Client: The target is an XRE-family helix-turn-helix transcriptional regulator from Lachnospiraceae. Its site spans helices and loops rich in lysine and arginine.

Target sequence: MDIFEVFVDMQATGDKIKQLRKQNHYKVFDLANALGLESEQAIYKWQRGQCLPNADNLVRLSILFGCHIDDILVHNMTAGEDESPLLPLCA

Starting nanobody: QVQLVESGGGLVQPGGRLRLSCAASGFTFSDYDMQWYRQSPGTERELVAAIYGKSGDTDYGDSVKGRFTISRDNAKTTVYLEMNSLKPEDTATYYCSAEDSSSDYWGRGTQVTVSS

This is the structural model for those sequences.
Amino acid sequence: MDIFEVFVDMQATGDKIKQLRKQNHYKVFDLANALGLESEQAIYKWQRGQCLPNADNLVRLSILFGCHIDDILVHNMTAGEDESPLLPLCA
Amino acid sequence: QVQLVESGGGLVQPGGRLRLSCAASGFTFSDYDMQWYRQSPGTERELVAAIYGKSGDTDYGDSVKGRFTISRDNAKTTVYLEMNSLKPEDTATYYCSAEDSSSDYWGRGTQVTVSS
């Protein structure tokens, strides 16, 4: 396995964040408040795969959801092609 | 049971205007985030506009910012999309969406065609 063939799947990660939020019974507004965010916007951007949570918010999500960061981030292995350079981060 | 019914789509010339409506029922409308998405054949669904239930904040896709306005009428349990300065690239099926703590709800979509 070549580590350069592994990348974070932003849409799948966003879908996982949405799934975990719903499993933990958070409305988007309530999760945004629990993370100290100014509005629902960042949560929706994550869920749509537009950007990833920053590292601090990944840790906080893992605590709020009672899981590991590896349970939040979804990675894919794409043989021989790297179409995912640096991923955009947001709040 | 949740229902979302879009209306107001149609054929319009470039530079024209349309107003989409999404009538909602089956949930406490004022608490829910309401969104419009669109999709053309062969493309992925993209955000057009969102209006958040608790904060009241709005968000817009880059390609429609300044031309489209989302609003909601909680008494009529309806969300609107005012579309101005329409362009051929706005041609798509437009979907209304609502989100709660457990499920996503989607309308069946309404077609908007902008053609010269």

Consultant: All structures and binding outcomes here are predicted rather than measured. Numbering is sequential along each chain, not an antibody scheme, and substitutions always belong to the binder.

Client: Binder Tyr52 rests against target Glu40, Gln41 and Tyr44, while Glu99 salt-bridges target Lys18 and Arg21. Would p.Tyr52His with p.Glu99Ile bind any differently from the start?

Consultant: Yes, more weakly, by prediction. No reliable pose emerges, but lost charge pairing or a smaller ring could be responsible.

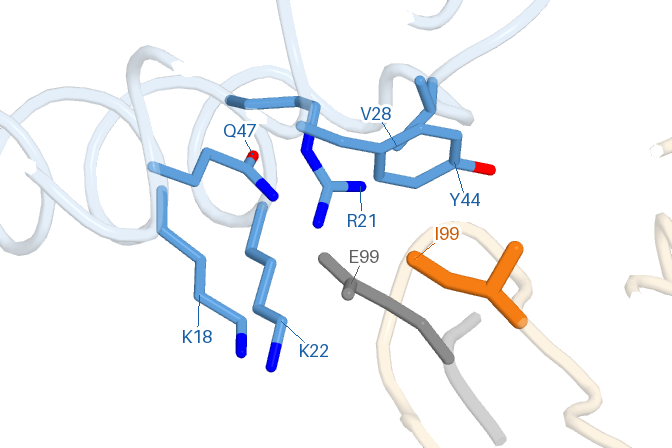
p.Glu99Ile near target Lys18 and Arg21, with the old side chain gray, the new orange and target residues blue. These views use one predicted model apiece and draw its polar contacts as dashes; the description keeps to bonds found in a majority of the models.

Client: Binder Asp59 hydrogen-bonds to target Gln41 and pairs with target Arg48. Does p.Asp59Ile, again with p.Glu99Ile, leave binding intact?

Consultant: No, it severely impairs predicted binding. The mutant's placement is uncertain; removing acids probably leaves the target's positive charges unpartnered.

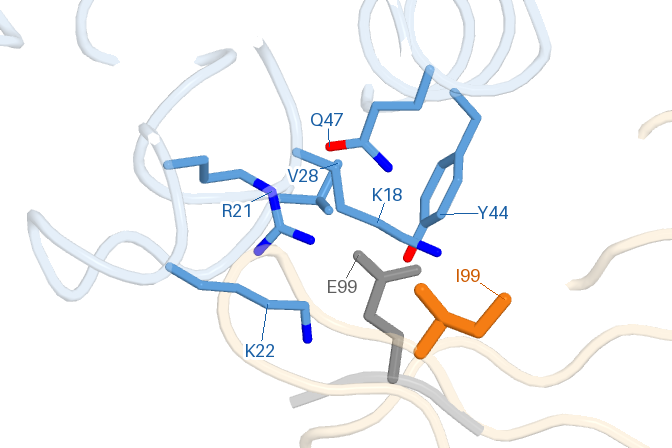
p.Glu99Ile on the earlier pose, near target Lys18 and Arg21.

Client: Binder Ser101 lies against target His25, Tyr26 and Lys27, and Ser102 grazes target Lys22. Judge p.Ser101Thr with p.Ser102Thr: does binding drop?

Consultant: No, it is predicted to hold steady. Thr101 makes only glancing contacts while Thr102 gains a backbone hydrogen bond to target Lys22, perhaps an even trade. The start remains the running best.

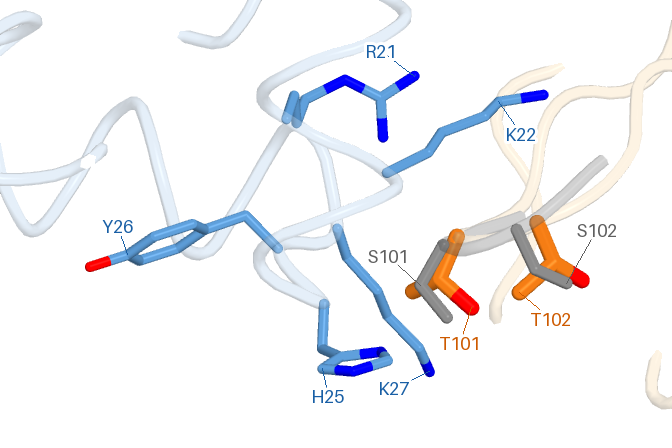
p.Ser101Thr and p.Ser102Thr near target Lys22 and Lys27.

Client: Is weaker binding predicted for p.Glu99Asp with p.Ser102Thr, changing the acid paired with target Lys18 and Arg21 and the serine beside target Lys22?

Consultant: No, far better binding is expected, and this becomes the running best. Asp99 salt-bridges target Arg21 and Lys22 and hydrogen-bonds to target Tyr44, while Thr102 makes little contact. The shorter acid may fit this basic patch better, though neither substitution appears alone.

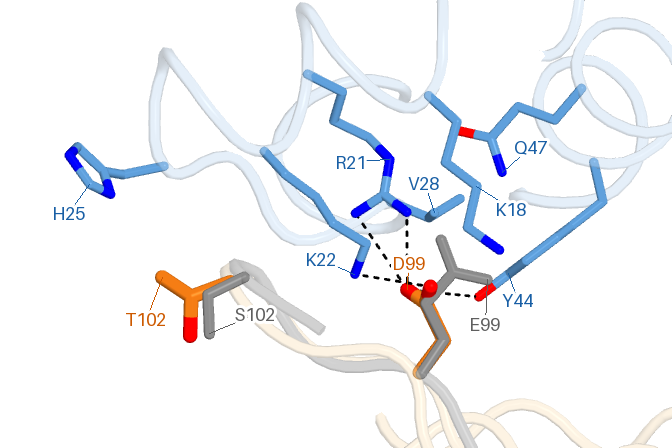
p.Glu99Asp and p.Ser102Thr near target Arg21, Lys22 and Tyr44.

Client: Binder Tyr52 now contacts target Glu40 and Tyr44, and Ser55 hydrogen-bonds to that glutamate. Is p.Tyr52Phe with p.Ser55Thr an upgrade?

Consultant: No, it's a large predicted downgrade. Without a dependable pose, the missing ring hydroxyl and the added branching are only possible causes.

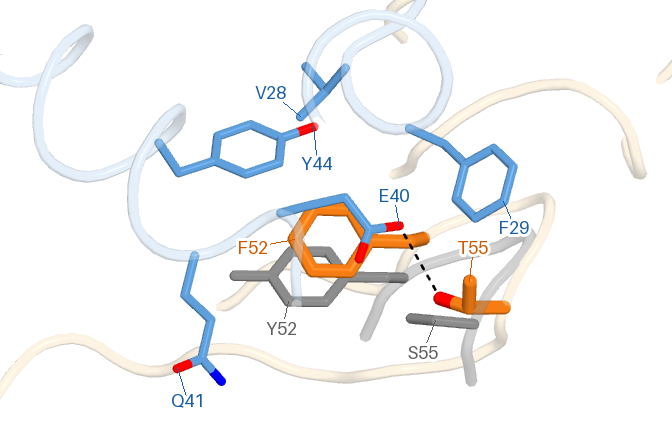
p.Tyr52Phe and p.Ser55Thr near target Glu40 and Tyr44.

Client: Binder Gly53 has no lasting contact, and Lys54 leans on target Phe29. Would p.Gly53Ser with p.Lys54Glu bind any differently?

Consultant: Yes, more strongly in the prediction, so both carry forward. Glu54 keeps the ring contact and salt-bridges target Lys27, which also brushes binder Ser53 and gains a backbone hydrogen bond with binder Asp31. Reversing the charge beside a lysine plausibly helps, although the serine may contribute.

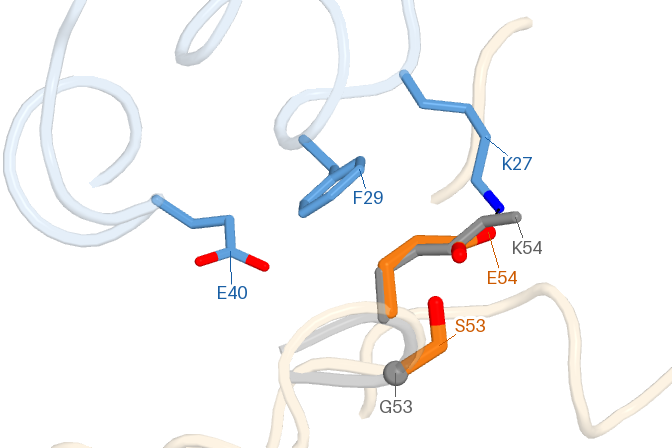
p.Gly53Ser and p.Lys54Glu near target Lys27 and Phe29.

Client: Binder Asp33 hydrogen-bonds to target Tyr44 but sits near the like-charged target Glu40; Glu54 pairs with target Lys27. Does p.Asp33Trp with p.Glu54Tyr leave binding intact?

Consultant: No, modelled binding is badly impaired, with no convincing pose. Bulky rings may crowd the interface while sacrificing the acids' polar contacts.

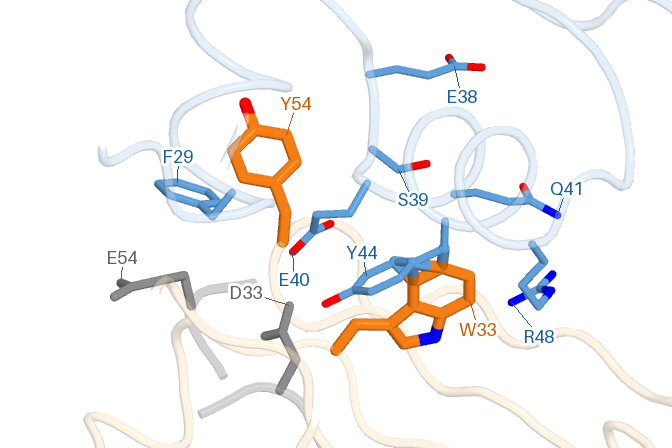
p.Asp33Trp and p.Glu54Tyr near target Phe29, Glu40 and Tyr44.

Client: Binder Asp31 has that backbone bond to target Lys27, and Ser101 rests on the same loop. Judge p.Asp31Phe with p.Ser101Gly: does binding drop?

Consultant: Yes, predicted binding drops sharply. The pose is unresolved; phenylalanine may suit the lysine poorly, or glycine may loosen the binder's CDR3 loop.

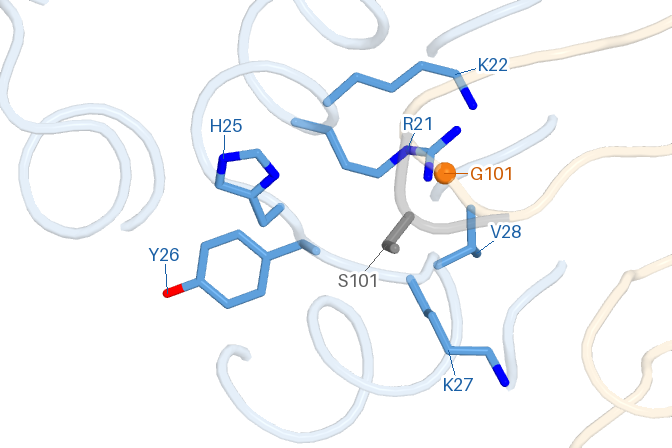
p.Ser101Gly on the earlier pose, near target His25, Tyr26 and Lys27.

Client: Binder Ser53 only skims target Lys27, whereas Ser101 contacts target His25 through Lys27. Is weaker binding expected from p.Ser53Trp with p.Ser101Asn?

Consultant: Yes, much weaker binding is predicted. Asn101 keeps those contacts, but Trp53 finds no steady partner, and hydrogen bonds to target Lys27 and Gln41 disappear elsewhere. The tryptophan's bulk may shift neighboring binder loops.

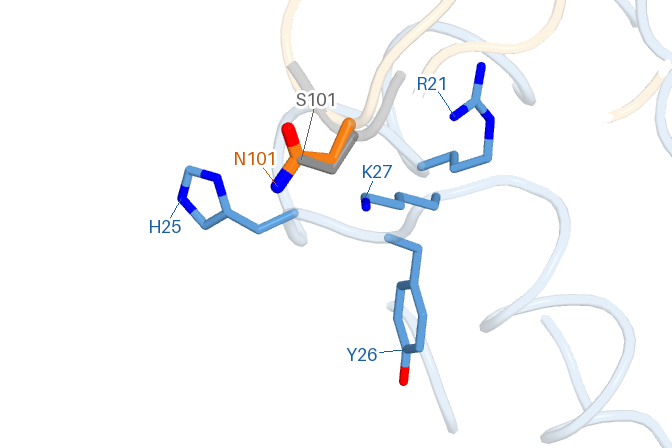
p.Ser101Asn near target His25, Tyr26 and Lys27.

Client: Binder Asp59 hydrogen-bonds to target Gln41, and Asp99 bridges target Arg21 and Lys22. Is p.Asp59Gly with p.Asp99Asn an upgrade?

Consultant: No, it's a steep computed downgrade, without a trustworthy pose. Asparagine has aspartate's size but no charge, and glycine has no side chain, so either loss could matter.

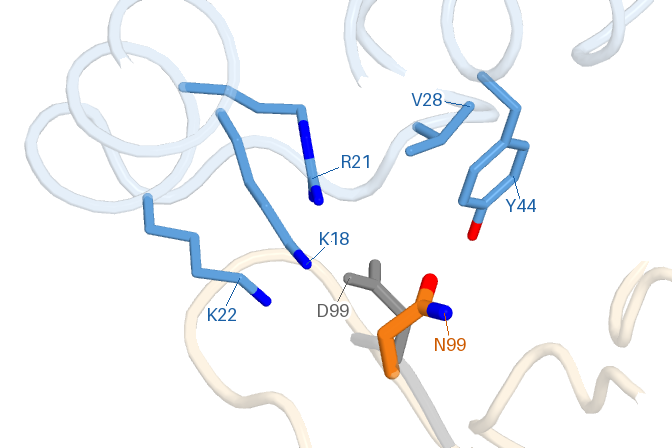
p.Asp99Asn on the earlier pose, near target Arg21 and Lys22.

Client: Binder Glu54 pairs with target Lys27, and Ser55 bonds to target Glu40. Would p.Glu54Gln with p.Ser55Thr bind any differently?

Consultant: Yes, it is expected to bind more weakly. Both new residues settle against target Phe29, but those polar links vanish, as does binder Asp31's backbone bond. Packing apparently cannot replace them.

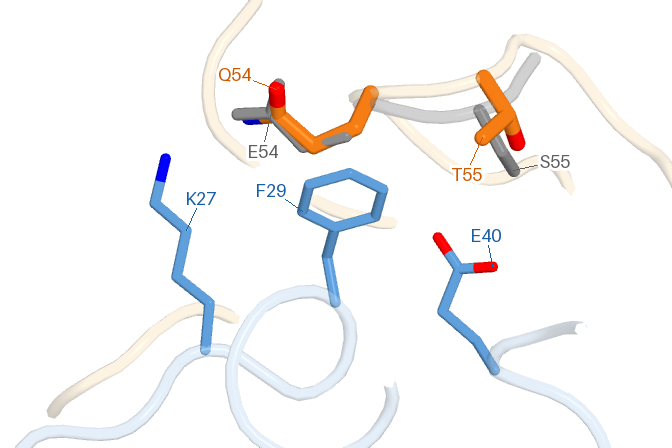
p.Glu54Gln and p.Ser55Thr near target Lys27, Phe29 and Glu40.

Client: Does p.Asp99Ser with p.Ser101Asn leave binding intact? The old residues engage target Arg21 and Lys22, and the adjoining loop, respectively.

Consultant: No, predicted binding suffers greatly, and the mutant cannot be placed reliably. Lost charge is a plausible cause, though the asparagine may share the blame.

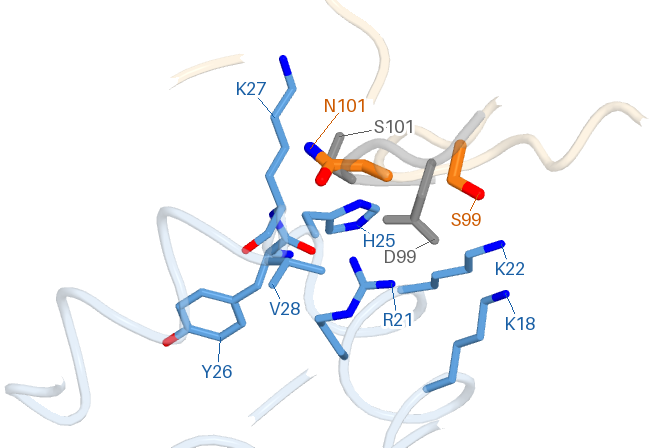
p.Asp99Ser and p.Ser101Asn near target Arg21, Lys22 and His25.

Client: Binder Asp33 rests on and bonds to target Tyr44, while Ser101 lines the target loop. Judge p.Asp33Gly with p.Ser101Thr: does binding drop?

Consultant: Yes, computed binding drops steeply. Gly33 makes a backbone bond to target Tyr44, and Thr101 retains only target Lys27. Despite new contacts elsewhere, binder Gln35 and Tyr37 lose their packing against target Tyr44 and Arg48, suggesting a less favorable seating.

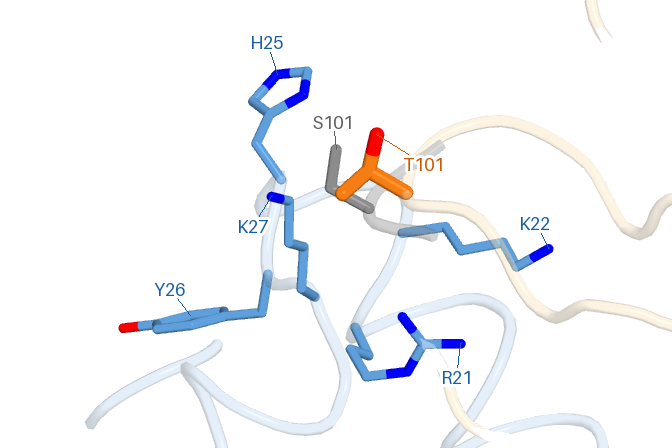
p.Ser101Thr near target His25, Tyr26 and Lys27.

Client: Binder Glu54 touches target Lys27 and Phe29, and Ser101 touches target His25 through Lys27. Is weaker binding predicted for p.Glu54Asp with p.Ser101Ala?

Consultant: No, comparable binding is expected, and the running best stays. Asp54 keeps the salt bridge and Ala101 the loop contacts, though the hydrogen bond to target Gln41 goes. Either acid seems to serve, and the serine hydroxyl looks dispensable.

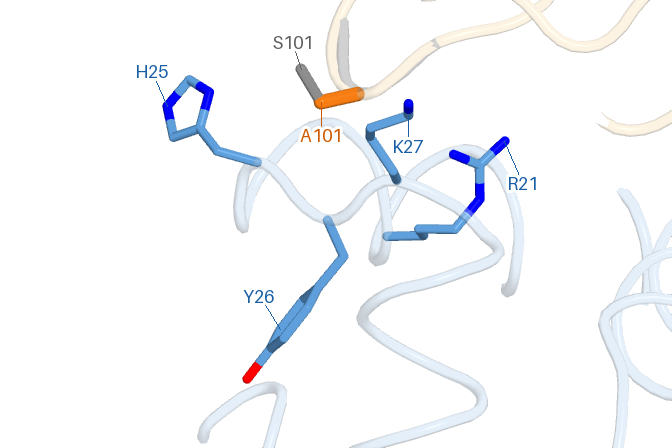
p.Ser101Ala near target His25, Tyr26 and Lys27.

Client: Binder Thr102 brushes target Lys22 and His25, while Asp104 salt-bridges target Lys18. Is p.Thr102Pro with p.Asp104Thr an upgrade?

Consultant: No, it's a major predicted downgrade, with no settled pose. Proline may distort CDR3, and threonine cannot supply the salt bridge.

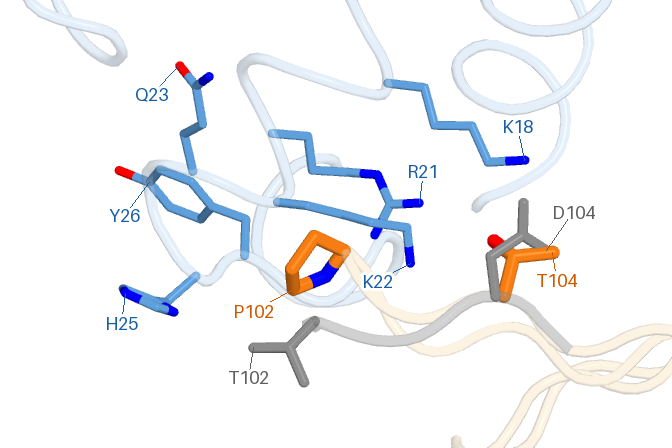
p.Thr102Pro and p.Asp104Thr on the earlier pose, near target Lys18 and Lys22.

Client: Would p.Asp59Ser with p.Asp99Gly bind any differently? The first acid contacts target Gln41, the second target Arg21, Lys22 and Tyr44.

Consultant: Yes, far more weakly, as modelled. The pose is doubtful, but the result fits a need for negative charge at binder position 99, without isolating it.

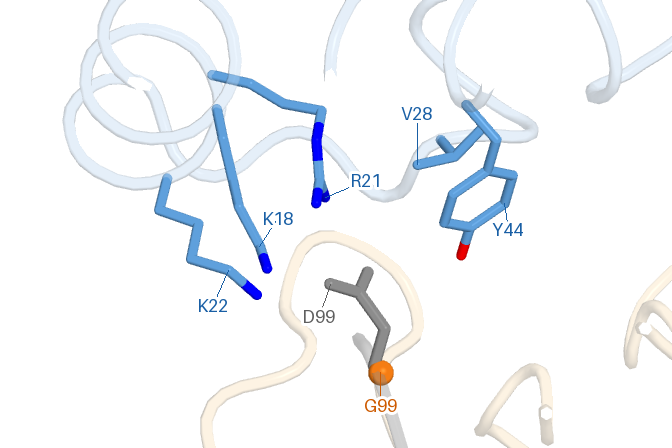
p.Asp99Gly on the earlier pose, near target Arg21, Lys22 and Tyr44.

Client: With binder Asp99 bridging target Arg21 and Lys22, and Thr102 grazing that lysine, does p.Asp99Asn with p.Thr102Ile leave binding intact?

Consultant: No, it heavily impairs predicted binding. Asn99 still bonds to target Tyr44 and Ile102 gains a backbone bond to target Lys22, but those salt bridges vanish and contacts rearrange elsewhere. Hydrogen bonding seems a poor substitute for charge, although isoleucine may also hurt.

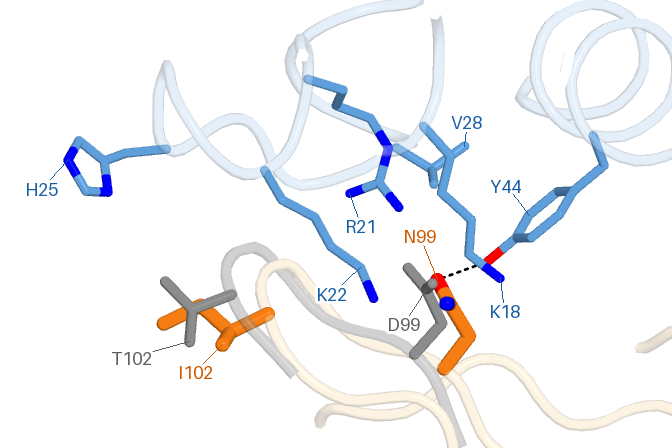
p.Asp99Asn and p.Thr102Ile near target Arg21, Lys22 and Tyr44.

Client: Which design is best overall?

Consultant: The mutant carrying p.Gly53Ser, p.Lys54Glu, p.Glu99Asp and p.Ser102Thr has a confidently modelled interface and far better predicted binding than the start.

Final sequence: QVQLVESGGGLVQPGGRLRLSCAASGFTFSDYDMQWYRQSPGTERELVAAIYSESGDTDYGDSVKGRFTISRDNAKTTVYLEMNSLKPEDTATYYCSADDSTSDYWGRGTQVTVSS

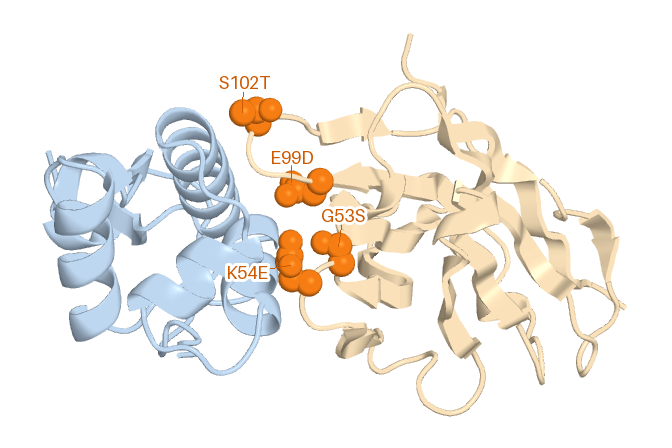
The whole final complex, target pale blue and binder pale orange, with substituted side chains as orange spheres.

Client: What does this target want from a binder?

Consultant: The predictions favor acids facing its basic residues: aspartate at binder position 99 for target Arg21 and Lys22, either acid at 54 for target Lys27, and aspartate at 104 for target Lys18. A small serine or alanine suits binder position 101.

They also favor keeping binder Asp33, Gln35, Tyr37, Tyr52, Ser55 and Asp59 against the target helix bearing Glu40, Gln41, Tyr44 and Arg48. They disfavor neutralizing the acids, adding bulky rings at binder positions 31, 33, 53 or 54, and putting glycine or proline into the contacting stretch of CDR3. Because the substitutions come in pairs, each single-position preference remains an inference.